# Fitting an antibody Fv to a helix-turn-helix protein from Providencia

A tryptophan on a short helix near the target's C-terminus is the landmark of this site. The starting antibody surrounded it with residues from both chains and also reached a helix near the N-terminus. All structures here were modelled, and every effect on binding comes from computation rather than experiment.

Target sequence: MMKNREINIRFGMYVQYMRKHKGISGAEFARRLNVSQQQVSRYEKGVTTVNLLMMEKIINALELRWDEFIHQIIYAESPSWLRVRSRTVERKIPMNNQH

Starting Fv: VH: QVQLVQSGPEVKKPGTSMKISCKASGFDFEFYAVQWVRQARGQRLEWIGWINAYFGKTNYAQKFQERVTITRDMSTSTAYMELSSLRSEDTAVYYCAAIDMFPLDKDYWGQGTLVTVSS VL: DIQMTQSPSSLSASVGDRVTITCRASQSIRSYLNWYQQKPGRAPKLLIYAASRLGSGVPSRFSGSGSGTDFTLTISSLQPEDFATYYCQQVYSDTYTFGQGTKLEIK

The two are predicted to dock like this:
Amino acid sequence: MMKNREINIRFGMYVQYMRKHKGISGAEFARRLNVSQQQVSRYEKGVTTVNLLMMEKIINALELRWDEFIHQIIYAESPSWLRVRSRTVERKIPMNNQH
Amino acid sequence: QVQLVQSGPEVKKPGTSMKISCKASGFDFEFYAVQWVRQARGQRLEWIGWINAYFGKTNYAQKFQERVTITRDMSTSTAYMELSSLRSEDTAVYYCAAIDMFPLDKDYWGQGTLVTVSS
Amino acid sequence: DIQMTQSPSSLSASVGDRVTITCRASQSIRSYLNWYQQKPGRAPKLLIYAASRLGSGVPSRFSGSGSGTDFTLTISSLQPEDFATYYCQQVYSDTYTFGQGTKLEIK
């Protein structure tokens, strides 16, 4: 049975979105992470699951905030076709009402 | 400049099809979903369907399920909505709207396309 | 499809008034509700998303509340530019639904 990969895809899309927003090329991002440009592409497409260490490197390399990442990826409310639709993610969503 | 530009007005006969384009510019199309909404003169907004630009996934309102096809072309950043078997009740202004996946607090609307179905 | 019912269908109010518009869903939609403003001859504009979160560039006099089936849009001090029709939309299911609209007229 194939695993649900939606969280990896949402994370990868967020990484690419923020990289482009900050004007950072894929080649420059790969250099900051000390990985190939091909590996950056795999992260951004959600093909590769990132571990916690690599996630920290990505967040630091793009100068992102952990609280904003958690808000956008885990707790963000989005159109149903874009959100991660696992029961675990749904149990965490009530915290989005804390503003 | 961020904008959605729709194709021009159409006058159609019953039983034919129409297809509206919605071209996005000024943003990365892959990070959006596009919904299609219509409004007959003096009437409420009526949701037709959406397409996720990145995945190409679609869903349609039950009312339109048998007659509507929504597509997109990533190379031109354009969404399309085709409605077949047109009737006079399909006369309306048709809108496309894009919602930014990140952040989720913004949308962009096309200018609207008037489609008139008459004999 | 989930049905959305707005109340009232229309109302008249004066500048400075506090205005409340309600929206009811036929089943729980949690907090997956948007509010839109539409002026005559114009496309709708997002005001509120996720039931209570302010859209980009929307004045703070607009607020939304509710969860489950009952939702409220509030304008705390009505301004002349708030003359419009207001729609709620559920974005909980795979097939979205608008309410029928509430026309707000300025006395």

H: and L: mark the antibody's heavy and light chains, each numbered sequentially, and residues without a prefix belong to the target. Each mutant was built on the running best and compared with it.

## Trp81 and its surroundings

The first mutant was H:I99R/H:M101F/L:Y96L. In CDR-H3, H:Ile99 grazed Pro79 and H:Met101 lay against Met13 and Leu82, while L:Tyr96 of CDR-L3 packed on Trp81. The swaps were predicted to improve binding, and this became the running best. All three new side chains touched Trp81, with H:Phe101 also keeping Met13 and Leu82. Fuller burial of the indole may have outweighed the loss of H:Asp100's hydrogen bond to Tyr17.

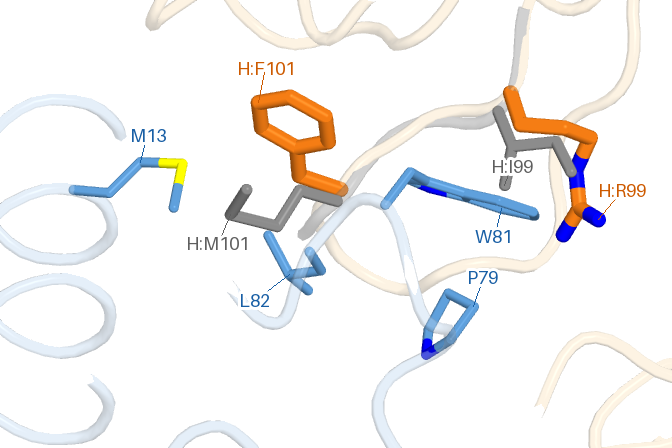
H:M101F and H:I99R near Met13, Pro79, Trp81 and Leu82, with old side chains gray, new ones orange and target residues blue. The close-ups each come from a single predicted structure, whose polar contacts are dashed; the discussion ignores those that don't recur across predictions.

H:E30Y/H:K57Y/L:Y32E altered three loops. H:Glu30 had formed a salt bridge with Lys20, H:Lys57 had brushed Val84, and L:Tyr32 had covered Glu77, Ser78, Pro79 and Arg83, hydrogen bonding to Glu77. The predicted effect was strongly negative. No reliable pose emerged, but removing a salt bridge and putting a carboxylate beside Glu77 are both plausible causes.

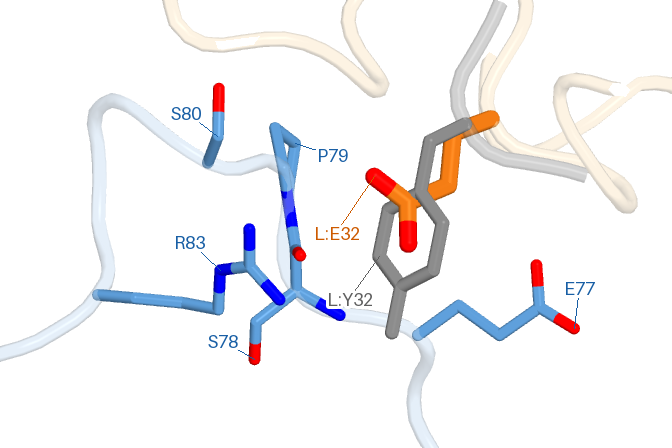
L:Y32E beside Glu77, Ser78, Pro79, Ser80 and Arg83.

Back in CDR-H3, H:R99I/H:D100F replaced an arginine resting on Trp81 and an aspartate just within its reach. This pair was predicted to destabilize the complex severely, and the model could not place the antibody with confidence. Since the starting design had bound in the model with H:Ile99, the bulky ring at H:100 is the stronger suspect, though it was not tested alone.

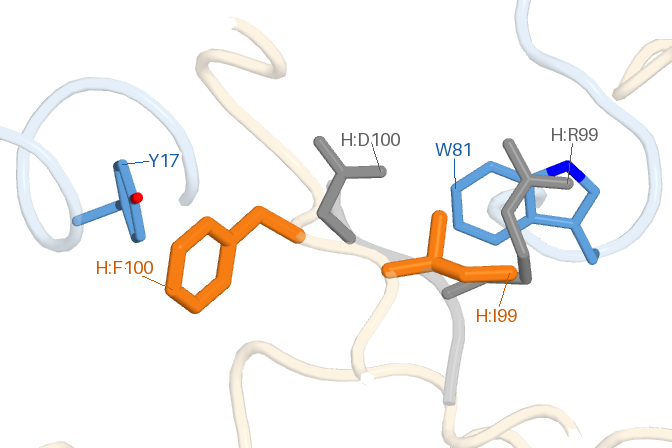
H:R99I and H:D100F with Tyr17 and Trp81.

H:F101Q/L:R30S took away a ring touching Met13, Trp81 and Leu82, along with a CDR-L1 salt bridge to Glu77. Binding was predicted to be impaired. H:Gln101 hydrogen bonded to the Leu82 backbone but lost Trp81, and L:Ser30 hardly reached Glu77. An amide may suit this greasy patch poorly, although the missing salt bridge could also have mattered.

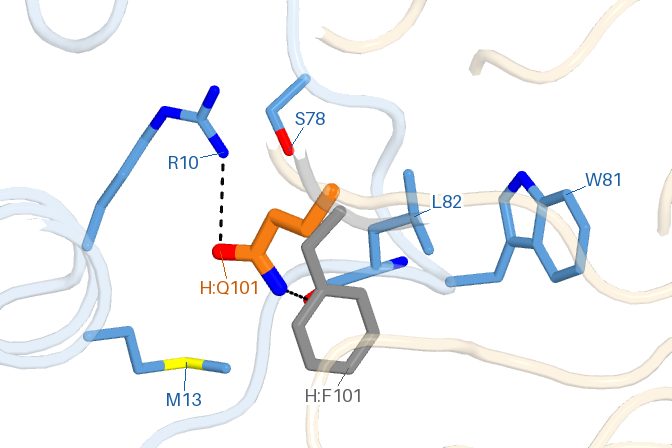
H:F101Q among Arg10, Met13, Ser78, Trp81 and Leu82.

## Around Pro79 and Val84

In H:L104F/L:S93Q, the outgoing leucine sat on Pro79 and the serine used its backbone to hydrogen bond with Ser80. The predicted effect was negative. H:Phe104 spread over Ser78 and Pro79 and L:Gln93 kept the backbone bond, while L:Val91 traded its Pro79 packing for a bond to Ser80. Perhaps the larger side chains crowded this turn.

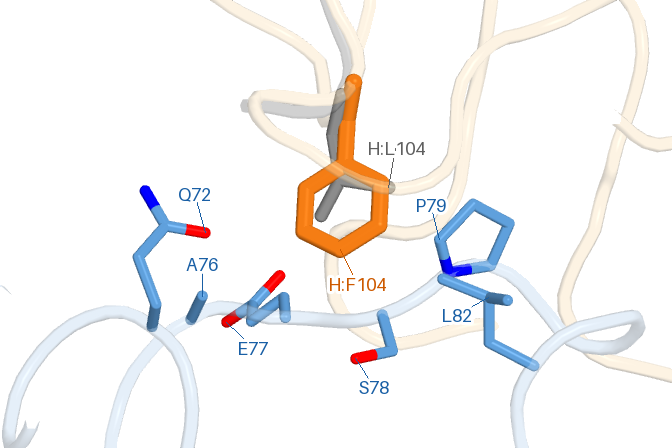
H:L104F near Gln72, Ala76, Glu77, Ser78, Pro79 and Leu82.

H:D28P/H:F55D changed a CDR-H1 aspartate with no lasting target contact and a CDR-H2 phenylalanine packed against Ile9, Met13 and Val84. These swaps were predicted to stabilize the complex and were carried forward. Neither newcomer touched much, but H:Tyr54 left Gln16 and gained Val84, H:Gln35 reached Trp81, and H:Arg99 reached Leu82, while H:Phe101 lost Trp81. Removing the ring may have let the heavy chain settle differently, or proline may have stiffened its loop.

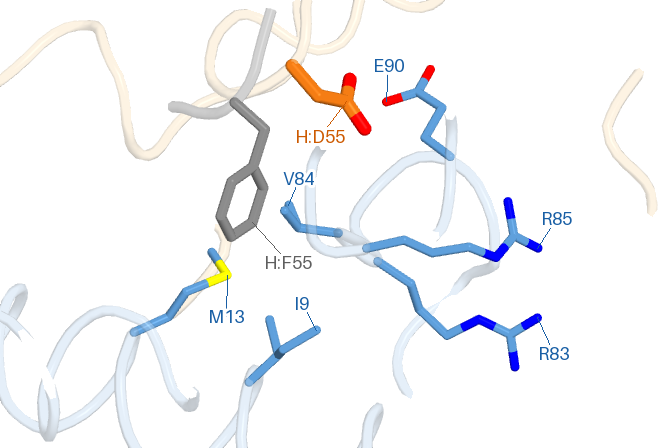
H:F55D with Ile9, Met13, Arg83, Val84, Arg85 and Glu90.

Next came H:K57E/L:R30S/L:Y32F. H:Lys57 sat near the like-charged Arg85, L:Arg30 now had no steady partner, and L:Tyr32 lay across Glu77, Ser78 and Pro79. Predicted binding was essentially unchanged, so the running best stayed. L:Phe32 covered the same stretch, suggesting the hydroxyl was dispensable, and neither H:Glu57 nor L:Ser30 engaged the target.

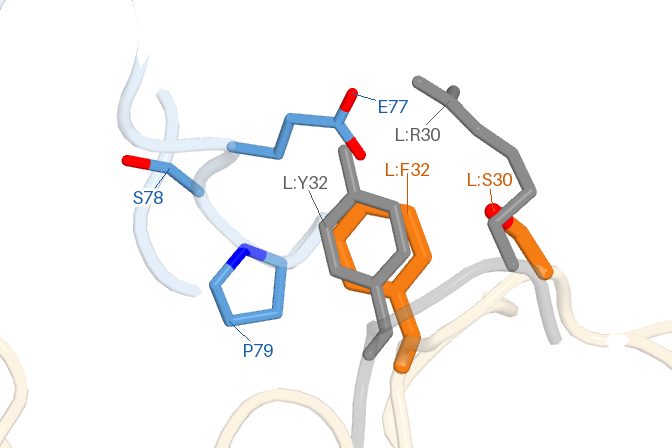
L:Y32F and L:R30S beside Glu77, Ser78 and Pro79.

H:F101M/H:L104P/L:R53S replaced the ring on Met13 and Leu82, the leucine on Pro79, and a CDR-L2 arginine skimming His71. The predicted effect was neutral, and the swaps were not kept. H:Met101 held both hydrophobic partners, H:Pro104 only brushed Leu82, and L:Ser53 made no lasting contact, while L:Arg30 paired with Glu77 again. Methionine apparently supplied enough nonpolar surface at H:101.

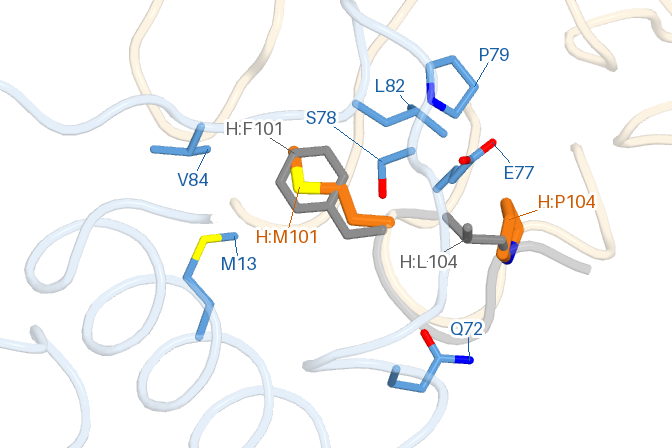
H:F101M and H:L104P near Met13, Gln72, Glu77, Ser78, Pro79, Leu82 and Val84.

## The Tyr17 helix and the backbone near Trp81

H:F31H/H:F101M/L:S31G involved H:Phe31, which leaned on Gln16, Tyr17 and Lys20, H:Phe101 on Met13 and Leu82, and a serine at the fringe of Glu77. The combination was predicted to impair binding. H:His31 hydrogen bonded to Gln16 but left Tyr17 and Lys20. The H:Glu30 salt bridge also vanished, as did bonds from H:Asp100 and the H:Phe102 backbone to Tyr17. With H:Met101 tolerated earlier, the more polar ring at H:31 is the likelier cause.

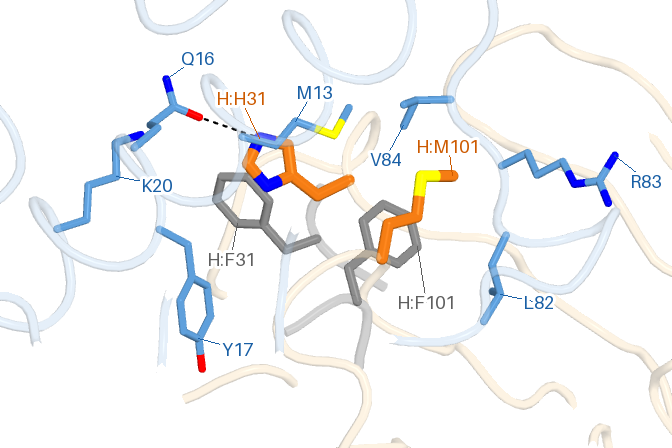
H:F31H and H:F101M with Met13, Gln16, Tyr17, Lys20, Leu82, Arg83 and Val84.

H:Y32H/H:F102G/H:L104F changed a tyrosine without steady contacts, the leucine on Pro79, and H:Phe102, which nestled among Arg10, Met13, Tyr14, Tyr17 and Gln72. The complex was predicted to be greatly destabilized, with no trustworthy pose. Glycine would leave that pocket empty and loosen the loop, although H:L104F had also appeared in an unfavorable mutant.

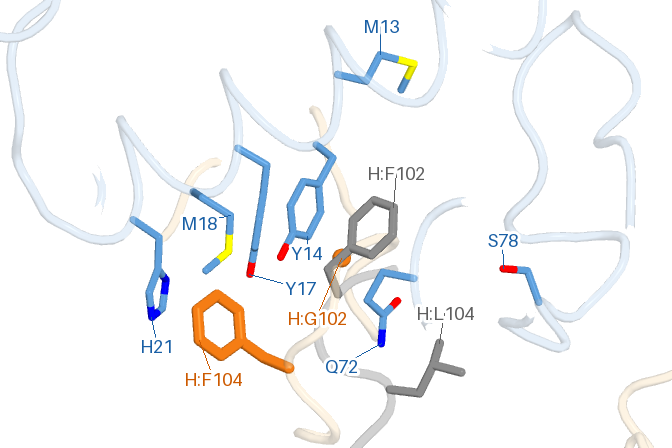
H:F102G and H:L104F near Met13, Tyr14, Tyr17, Met18, His21, Gln72 and Ser78.

Before H:N52I/L:S93R, the CDR-H2 asparagine hydrogen bonded to the Trp81 backbone and the serine made only glancing contact with Ser80. The predicted effect was sharply negative, and the binding mode became uncertain. Isoleucine's side chain cannot hydrogen bond, which may explain this, but the long, charged L:Arg93 could share the blame.

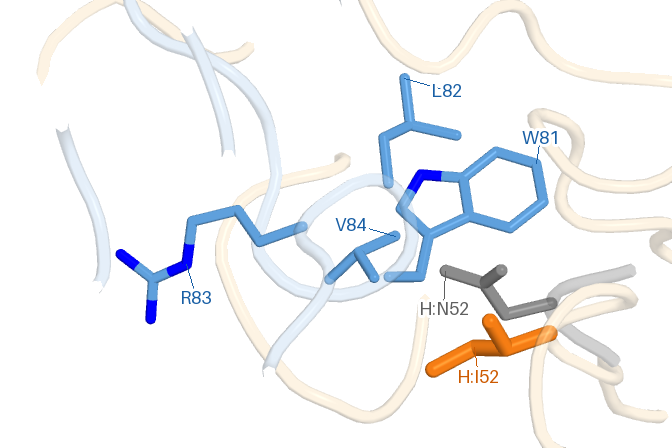
H:N52I laid onto the earlier design's pose, beside Trp81, Leu82, Arg83 and Val84.

H:P103S/L:Y32F exchanged a proline at the edge of Tyr17 and Gln72 and the tyrosine covering Glu77 through Pro79. The pair was predicted to improve binding and entered the running best. H:Ser103 hydrogen bonded to Tyr17, the H:Phe102 backbone switched its bond from Tyr17 to Gln72, and L:Arg30 bridged to Glu77. L:Phe32 packed as tyrosine had, so the serine probably contributed more, though it was not isolated.

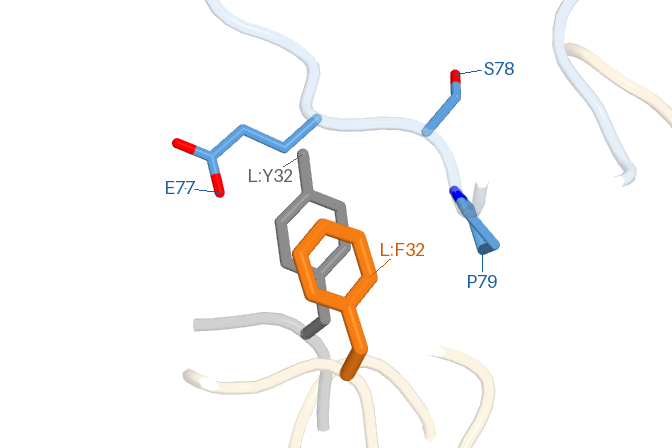
L:Y32F against Glu77, Ser78 and Pro79.

H:F102L/L:R30K made chemically conservative swaps at the pocket-filling ring and the arginine paired with Glu77. Even so, binding was predicted to be badly impaired. H:Leu102 reached only Tyr14 and Tyr17, and L:Lys30 scarcely met Glu77. Because L:Arg30 had been removed in a neutral mutant, an underfilled pocket seems the better explanation.

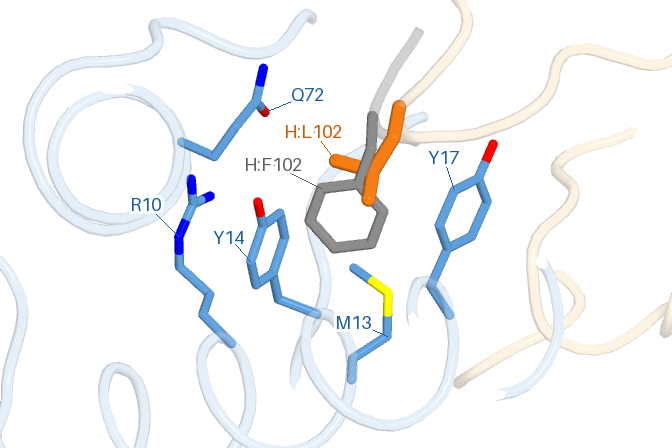
H:F102L among Arg10, Met13, Tyr14, Tyr17 and Gln72.

In H:N52G/H:N59D/H:L104S, H:Asn52 had bonded to the backbones of Trp81 and Arg83, H:Asn59 had no stable partner, and H:Leu104 had grazed Pro79 and Leu82. A large negative effect was predicted. H:Asp59 gained a salt bridge to Arg85, but the pose shifted, breaking the bonds from H:Ser103 to Tyr17 and L:Asp94 to Ser80. H:Gly52 barely reached the target, consistent with the asparagine having held this segment in register.

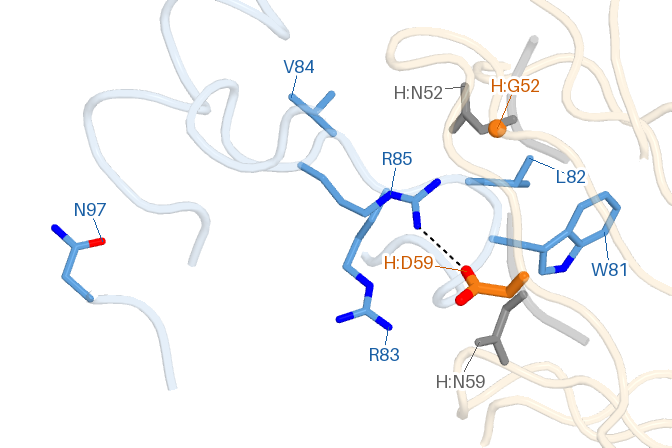
H:N52G and H:N59D near Trp81, Leu82, Arg83, Val84, Arg85 and Asn97.

H:W50M/H:D100V replaced a tryptophan packed on Trp81 and the aspartate that both touched and hydrogen bonded to Tyr17. The swaps were predicted to destabilize the complex markedly. H:Met50 still met Trp81, but H:Val100 hardly contacted Tyr17, and the backbone bond to Gln72 disappeared. Losing aromatic packing, the polar anchor or both could account for this.

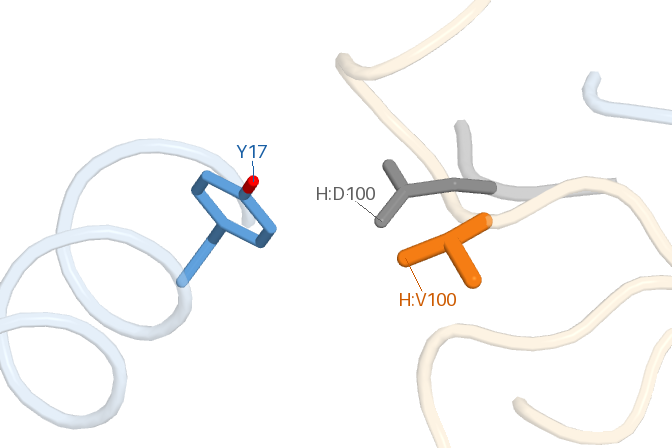
H:D100V beside Tyr17.

H:D100L/L:S93N changed the same Tyr17-bound aspartate and the serine on the margin of Ser80. The predicted effect was negative. H:Leu100 packed on Tyr17 without a hydrogen bond, the Lys20 salt bridge and Gln72 bond were lost, and L:Asn93 remained peripheral. Nonpolar contact seemingly could not replace the carboxylate's bond to the phenol.

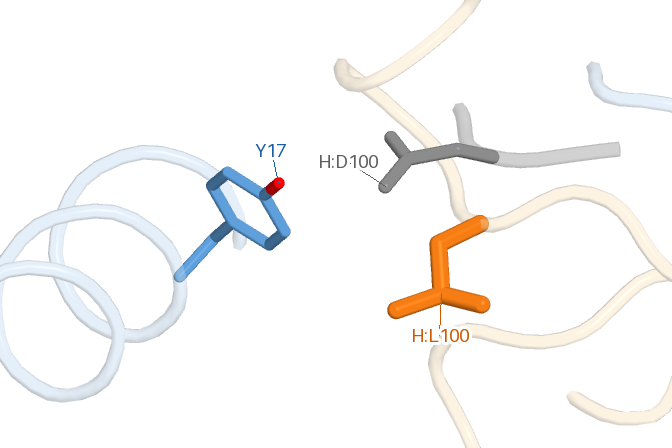
H:D100L beside Tyr17.

## What the site asks of a binder

The best design carried H:D28P/H:F55D/H:I99R/H:M101F/H:P103S/L:Y32F/L:Y96L. It was predicted to bind far better than the start, with a confidently modelled interface.

Final Fv: VH: QVQLVQSGPEVKKPGTSMKISCKASGFPFEFYAVQWVRQARGQRLEWIGWINAYDGKTNYAQKFQERVTITRDMSTSTAYMELSSLRSEDTAVYYCAARDFFSLDKDYWGQGTLVTVSS VL: DIQMTQSPSSLSASVGDRVTITCRASQSIRSFLNWYQQKPGRAPKLLIYAASRLGSGVPSRFSGSGSGTDFTLTISSLQPEDFATYYCQQVYSDTLTFGQGTKLEIK

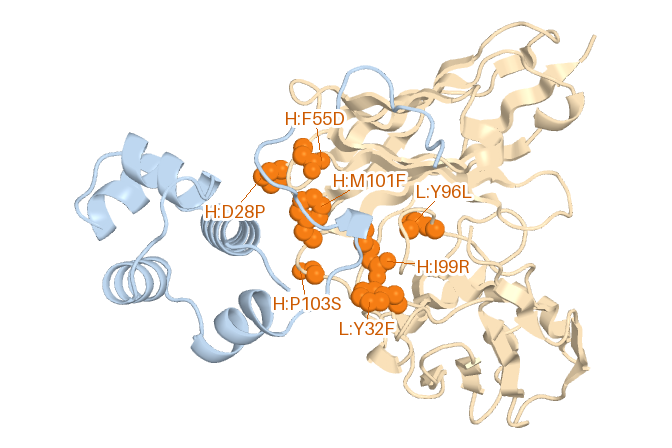
The whole final complex, with the target pale blue, the binder pale orange and side chains that differ from the start as orange spheres.

The predictions favor enclosing Trp81 with H:Trp50, H:Arg99 and L:Leu96, and covering Met13 and Leu82 with phenylalanine or methionine at H:101. On the Tyr17 helix they favor phenylalanine at H:31 and H:102, with H:Asp100 and H:Ser103 hydrogen bonding to Tyr17 and H:Glu30 pairing with Lys20. H:Asn52 suits the exposed backbone of Trp81 and Arg83, and either phenylalanine or tyrosine at L:32 suits the Glu77 to Pro79 turn.

Since swaps always came in groups, these preferences are inferences. The predictions argue against shrinking H:102, making H:100 or H:52 nonpolar, adding bulk at H:104 or L:93, and placing an acid at L:32. Gaining a salt bridge at the rim did not make up for disturbing these central contacts.